The target was a 6-pyruvoyl tetrahydropterin synthase family protein from Betaproteobacteria.

Target sequence: MFETSTAGSRRDASGFTIWKELRFEAACPFDDAGRYTGHSYLTRLYLHGSQLDVHAGWLRDFAEVKAIFKPIYQQLDHYALDCISDLSTYDNGSLAAWLVGQLNDTLPELRAVEVFESEQRGAAAYVQRSCDVHC

Starting nanobody (VHH), numbered sequentially along the chain: QVQLVESGGGLVQAGGTLKLSCAASGSLRNIQAMAWYRQAPGKQRELVASIRSNGITSYADSVKGRFTISKDNAENTLYLRMNSLKPEDTAVYYCKAIERRYDDYYGYWGQGTQVTVSS

All structures and outcomes described here were computed rather than measured, and real binding may differ.

## Candidate 1: I56V

The binder mutation I56V, in CDR2, was predicted to weaken binding and was not kept. Ile56 had rested against target Gln74 and Gln75, both in a helix, whereas valine reached only Gln75. Valine is one carbon smaller and was probably too short to span the pair.

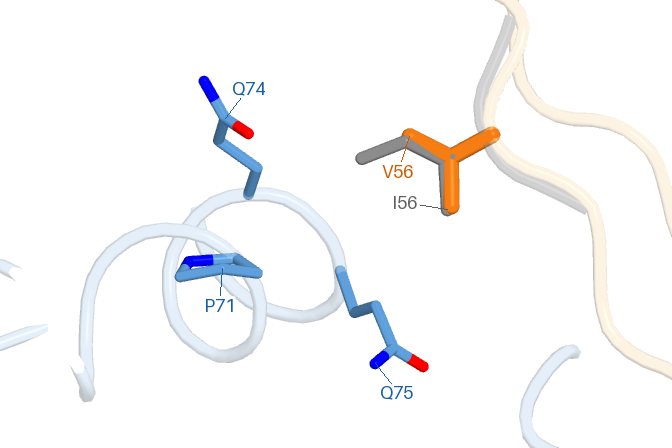
I56V beside target Pro71, Gln74 and Gln75, with the old side chain in gray, the new one in orange and target residues in blue. The close-ups each come from a single predicted structure, whose polar contacts are dashed; the discussion ignores those that don't recur across predictions.

## Candidate 2: S58A

With S58A in CDR2, the modelled interaction got weaker, so serine stayed. Ser58 had formed hydrogen bonds with both the backbone and the side chain of target Ser85. Alanine, lacking the hydroxyl, only grazed target Cys83 and Ser85, which suggests that this loop needed a polar partner.

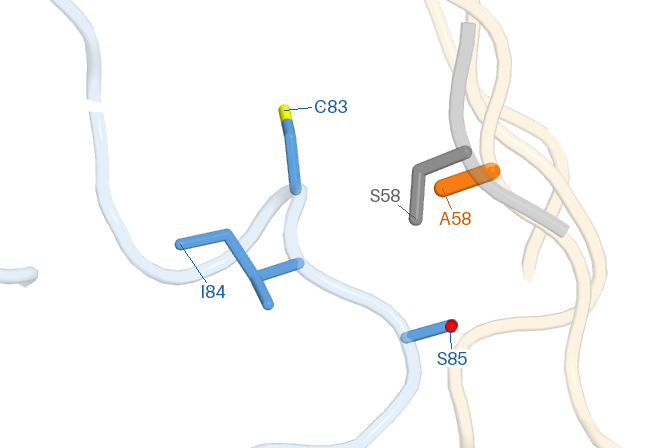
S58A with target Cys83, Ile84 and Ser85.

## Candidate 3: S53I and G107T

Together, S53I in CDR2 and G107T in CDR3 were predicted to weaken binding greatly, and both were dropped. Ser53 had been hydrogen-bonded to target Tyr79, and Gly107 had made a backbone-to-backbone hydrogen bond with target Gly34. The candidate could not be placed reliably on the target. A lost hydroxyl at 53 or crowding by a branched side chain at 107 could have been responsible, but their effects could not be separated.

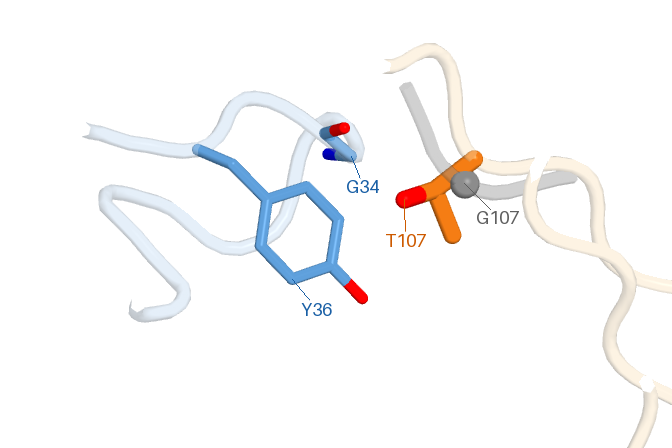
G107T laid onto the earlier design's pose, near target Gly34 and Tyr36.

## Candidate 4: Y105R

The modelled interaction got much weaker with Y105R in CDR3, which was discarded. Tyr105 had nestled against target Ala27, Tyr36, His78 and Tyr79 and formed a hydrogen bond with the His78 backbone. No dependable binding position emerged with arginine. A flexible, charged chain was probably a poor substitute for an aromatic ring bridging several segments of the target.

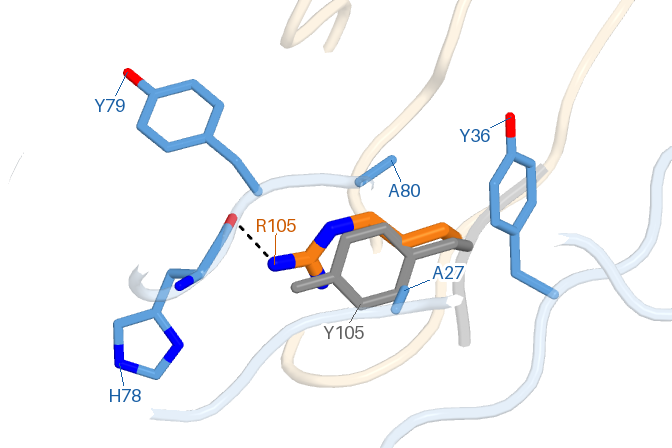
Y105R among target Ala27, Tyr36, His78, Tyr79 and Ala80.

## Candidate 5: Q32Y

Q32Y, in CDR1, was predicted to weaken binding sharply, leaving the starting sequence as the best design so far. Gln32 had lain against target Tyr79 while hydrogen-bonding to the backbone of target His78. With tyrosine, the arrangement of the complex became uncertain. The bulky ring may not have fitted where a slim amide had approached the target backbone.

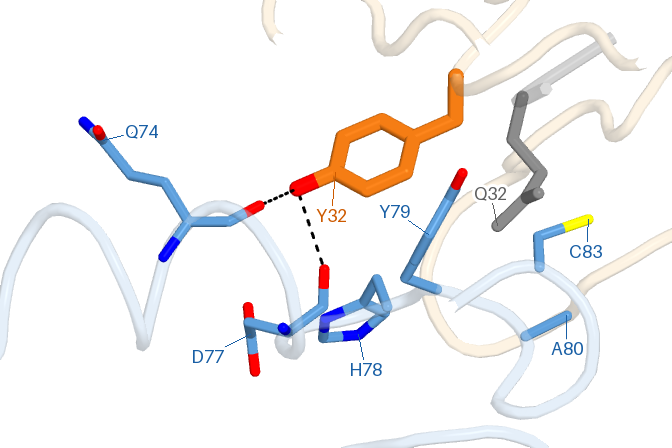
Q32Y near target Asp77, His78, Tyr79 and Ala80.

## Candidate 6: Y106R

Y106R in CDR3 was predicted to strengthen binding, and this candidate became the best design so far. Tyr106 had leaned on target Gly34 and Arg35, whereas arginine only skimmed those residues and Tyr36. Elsewhere, binder Gln32 gained a hydrogen bond to the backbone of target Ala80. The local contacts did not explain the gain, although removing the ring may have let the binder settle differently.

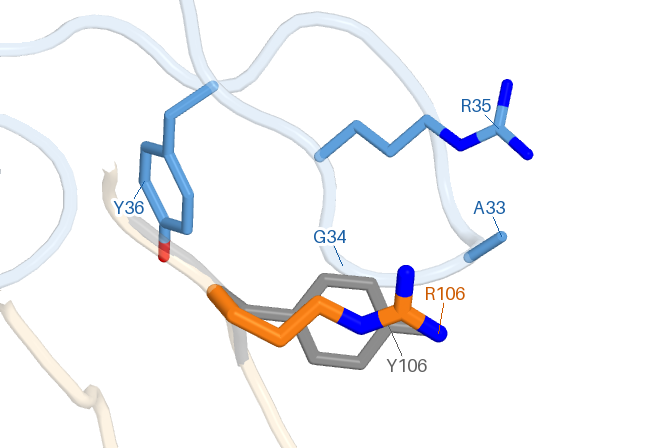
Y106R alongside target Ala33, Gly34, Arg35 and Tyr36.

## Candidate 7: S53D

S53D in CDR2 left the modelled interaction essentially unchanged and was not adopted. Like serine, aspartate formed a hydrogen bond with target Tyr79, and it also lay against that residue. Either small polar side chain appeared adequate, with no evident benefit from the closer contact.

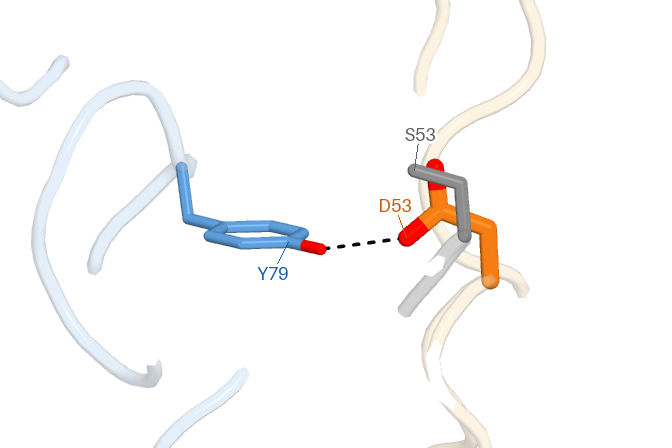
S53D next to target Tyr79.

## Candidate 8: R100L

The CDR3 mutation R100L made the modelled interaction weaker, and arginine was retained. In the best design so far, Arg100 had rested on target His78, but leucine found no lasting contact with the target. The shorter, branched side chain probably lacked the reach, and it offered no polar group to the histidine.

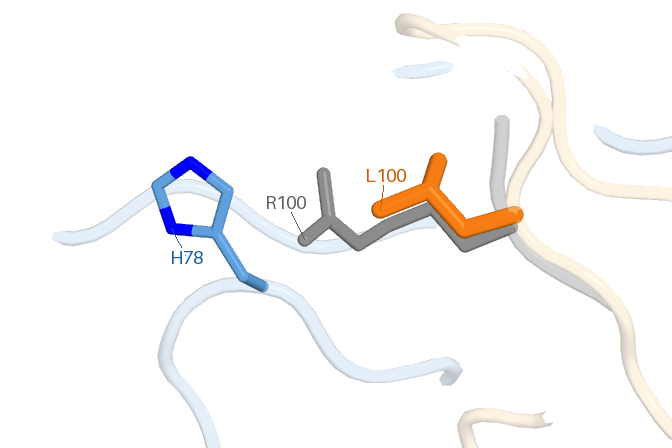
R100L with target His78.

## Candidate 9: K96Y

K96Y, in CDR3, was predicted to weaken binding by a large margin and was rejected. Lys96 had made a hydrogen bond with target Tyr36 and a salt bridge with target Asp82. Uncharged tyrosine preserved only the hydrogen bond. In CDR2, binder Asn54 lost its bond to the target Gln74 backbone and its packing against Tyr79, and binder Ile56 lost contact with Gln74.

New hydrogen bonds from binder Arg106 to the backbone of target Ala33 and Gly34 did not compensate. The missing charge and a shift caused by the ring probably both contributed.

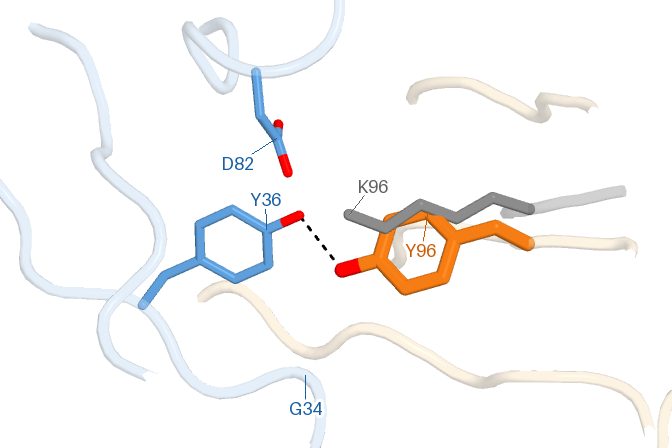
K96Y near target Gly34, Tyr36 and Asp82.

## Candidate 10: S58D

With S58D in CDR2, the modelled interaction got stronger, and the mutation was carried forward with Y106R. Aspartate maintained the hydrogen bonds to the backbone and side chain of target Ser85 and added packing against Ile84 and Ser85. Taken with the alanine result, this suggested that the position needed hydrogen-bonding oxygen and benefited from a little more reach.

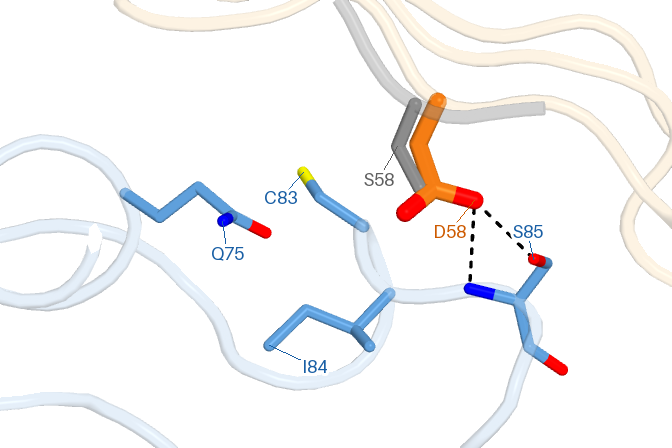
S58D beside target Gln75, Cys83, Ile84 and Ser85.

## Candidate 11: Q32N and R52Q

The pair Q32N in CDR1 and R52Q in CDR2 was predicted to strengthen binding, and both joined the best design so far. Asn32 still bonded to the target His78 backbone and lay against Tyr79, but gave up the bond to Ala80. Gln52 reproduced arginine's hydrogen bond to the target Gln75 backbone and its packing against Gln75 and Tyr79.

Binder Asp58 gained a hydrogen bond to target Gln75 while losing its packing against Ser85, and binder Ile98 lost contact with target Ala80. Shorter amides may have held the main contacts at a lower cost in flexibility, but neither mutation could be credited alone.

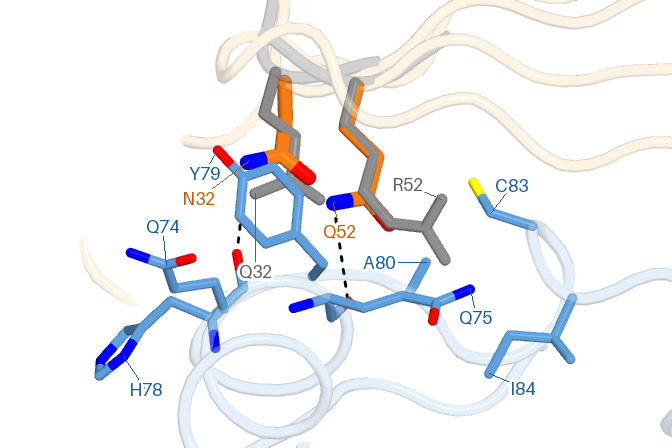
Q32N and R52Q around target Gln75, His78, Tyr79 and Ala80.

## Candidate 12: R106Q

Predicted binding held steady with R106Q in CDR3, so arginine remained. Arg106 had only brushed target Ala33, Gly34 and Tyr36, while glutamine formed hydrogen bonds to the backbone of the first two. Such bonds may bring little net gain when they merely replace bonds to water.

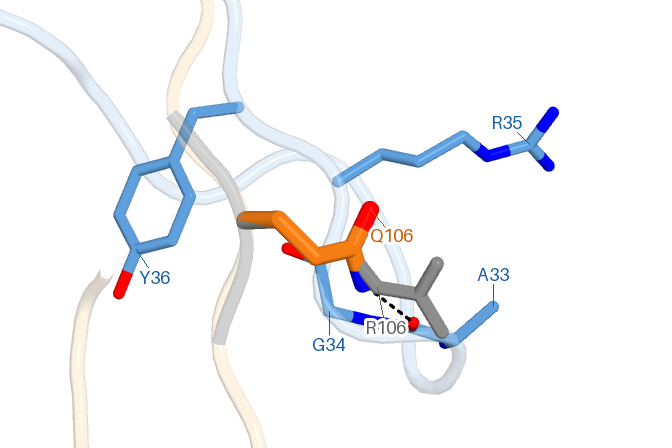
R106Q with target Ala33, Gly34, Arg35 and Tyr36.

## Candidate 13: S50K

S50K in CDR2 weakened the modelled interaction and was set aside. Lysine, like serine, touched target Cys83 and formed a hydrogen bond with its backbone. However, binder Gln52 switched its hydrogen bond from the backbone of target Gln75 to that of Gln74, and binder Asp58 lost its packing against target Ile84. The long, charged side chain may have displaced its neighbours.

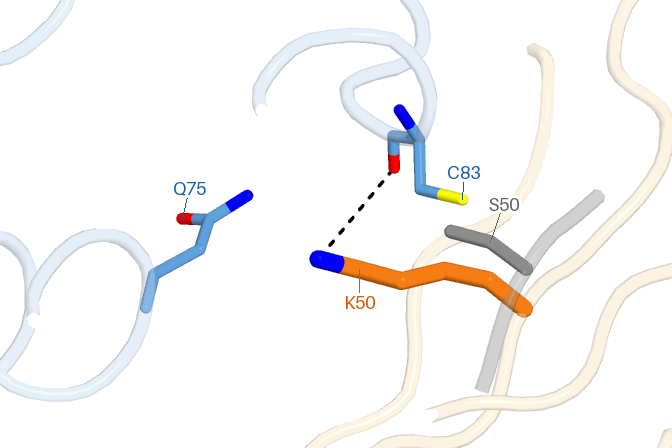
S50K near target Gln75 and Cys83.

## Candidate 14: I56L

The modelled interaction was about as strong with I56L in CDR2 as without it, and isoleucine stayed. Leucine covered the same target residues, Gln74 and Gln75. Given the valine result, size seemed to matter more here than where the side chain branched.

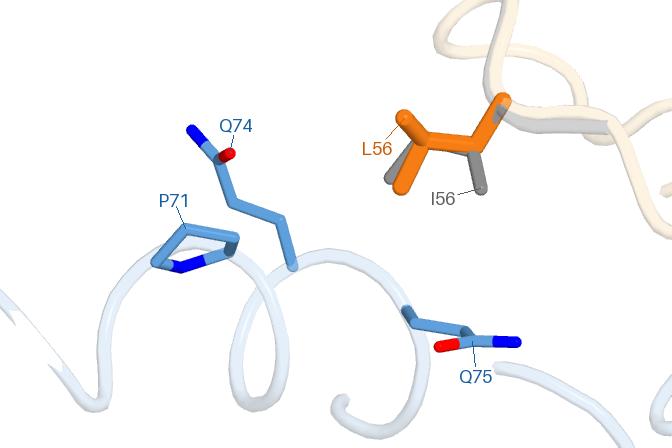
I56L beside target Pro71, Gln74 and Gln75.

## Candidate 15: Y59F and G107S

Combining Y59F in CDR2 with G107S in CDR3 made no clear difference to predicted binding, and neither was kept. Phe59 retained the hydrogen bond to target Ser85, and Ser107 retained the one to the target Gly34 backbone while adding contact with Tyr36. Both bonds used the binder's backbone, which probably explains why they survived these modest side-chain changes.

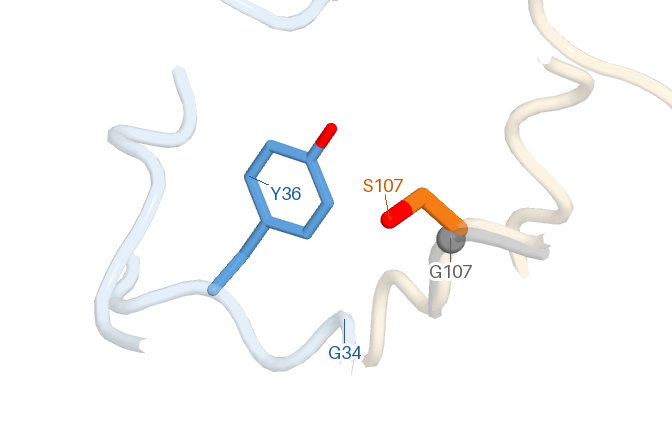
G107S next to target Gly34 and Tyr36.

## Candidate 16: Y59T

Y59T in CDR2 left predicted binding much the same and was not carried forward. The backbone of Tyr59 had formed a hydrogen bond with target Ser85, whereas threonine made only glancing contact. That bond appeared dispensable, perhaps because binder Asp58 already engaged the same serine.

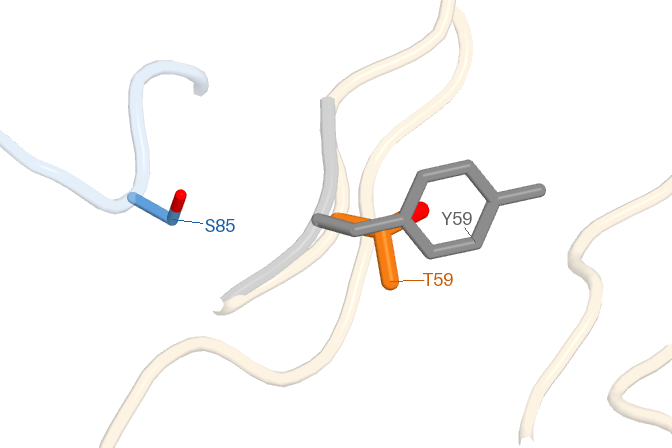
Y59T with target Ser85.

## Candidate 17: A33L

A33L in CDR1 was predicted to weaken binding, so alanine was retained. Ala33 had scarcely reached target Cys83, while leucine pressed against Ala80 and Cys83. Binder Asn32 also gained a hydrogen bond to the target Ala80 backbone, and binder Ile98 regained contact with that residue. These added contacts did not explain the decline, though crowding was one possibility.

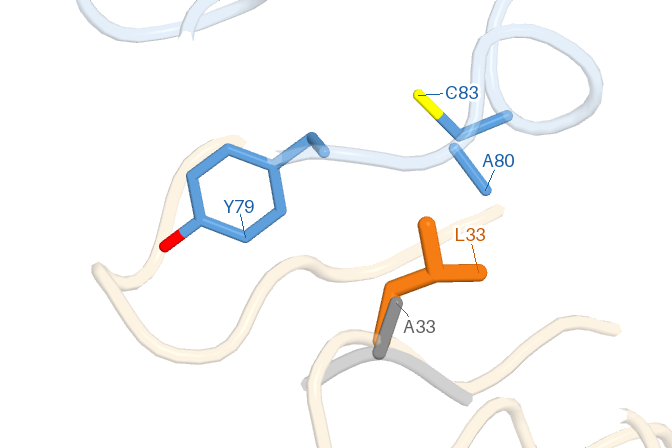
A33L near target Tyr79, Ala80 and Cys83.

## Final design

Candidate 11 was the best overall, carrying Q32N, R52Q, S58D and Y106R. Its modelled interaction was much stronger than that of the starting nanobody, and its interface was predicted with confidence.

Final sequence: QVQLVESGGGLVQAGGTLKLSCAASGSLRNINAMAWYRQAPGKQRELVASIQSNGITDYADSVKGRFTISKDNAENTLYLRMNSLKPEDTAVYYCKAIERRYDDYRGYWGQGTQVTVSS

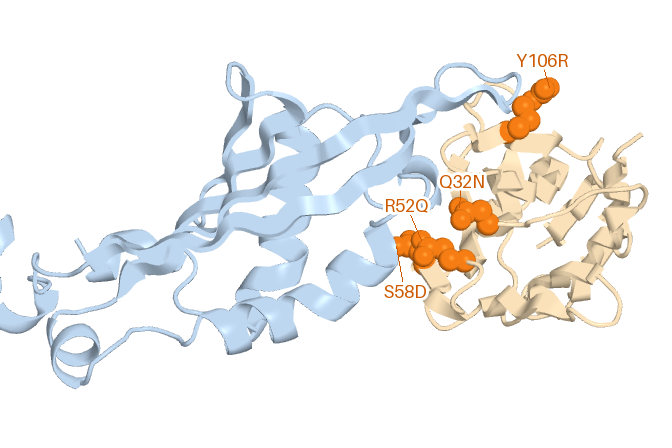
The final complex, with the target in pale blue, the binder in pale orange and the side chains that differ from the start as orange spheres.

## What the predictions favored

In CDR3, the predictions favored an aromatic Tyr105 against target Ala27, Tyr36, His78 and Tyr79, a positive Lys96 opposite target Asp82, and a long Arg100 reaching target His78. Position 106 did better with a flexible polar residue than with tyrosine. Position 107 accepted glycine or serine, with its backbone bonded to target Gly34.

Along the target stretch from Gln74 to Ser85, the predictions mostly favored compact polar side chains, many bonded to the target backbone. These were the binder amides Asn32 and Gln52, tested only as a pair, along with Ser50, serine or aspartate at 53, and Asp58. Position 56 called for a hydrophobic residue the size of isoleucine or leucine. Binder Tyr37, Leu47, Asn54 and Ile98 also made contacts but were never varied. Binder Asp61 and Asp103 sat near like charges on target Asp86 and Glu25, respectively, with untested consequences.

The predictions argued against bulky side chains at binder positions 32, 33 and 50, against trimming 56 or 58, and against giving up the charge at 96, the reach at 100 or the ring at 105. Extra contacts alone did not ensure stronger predicted binding.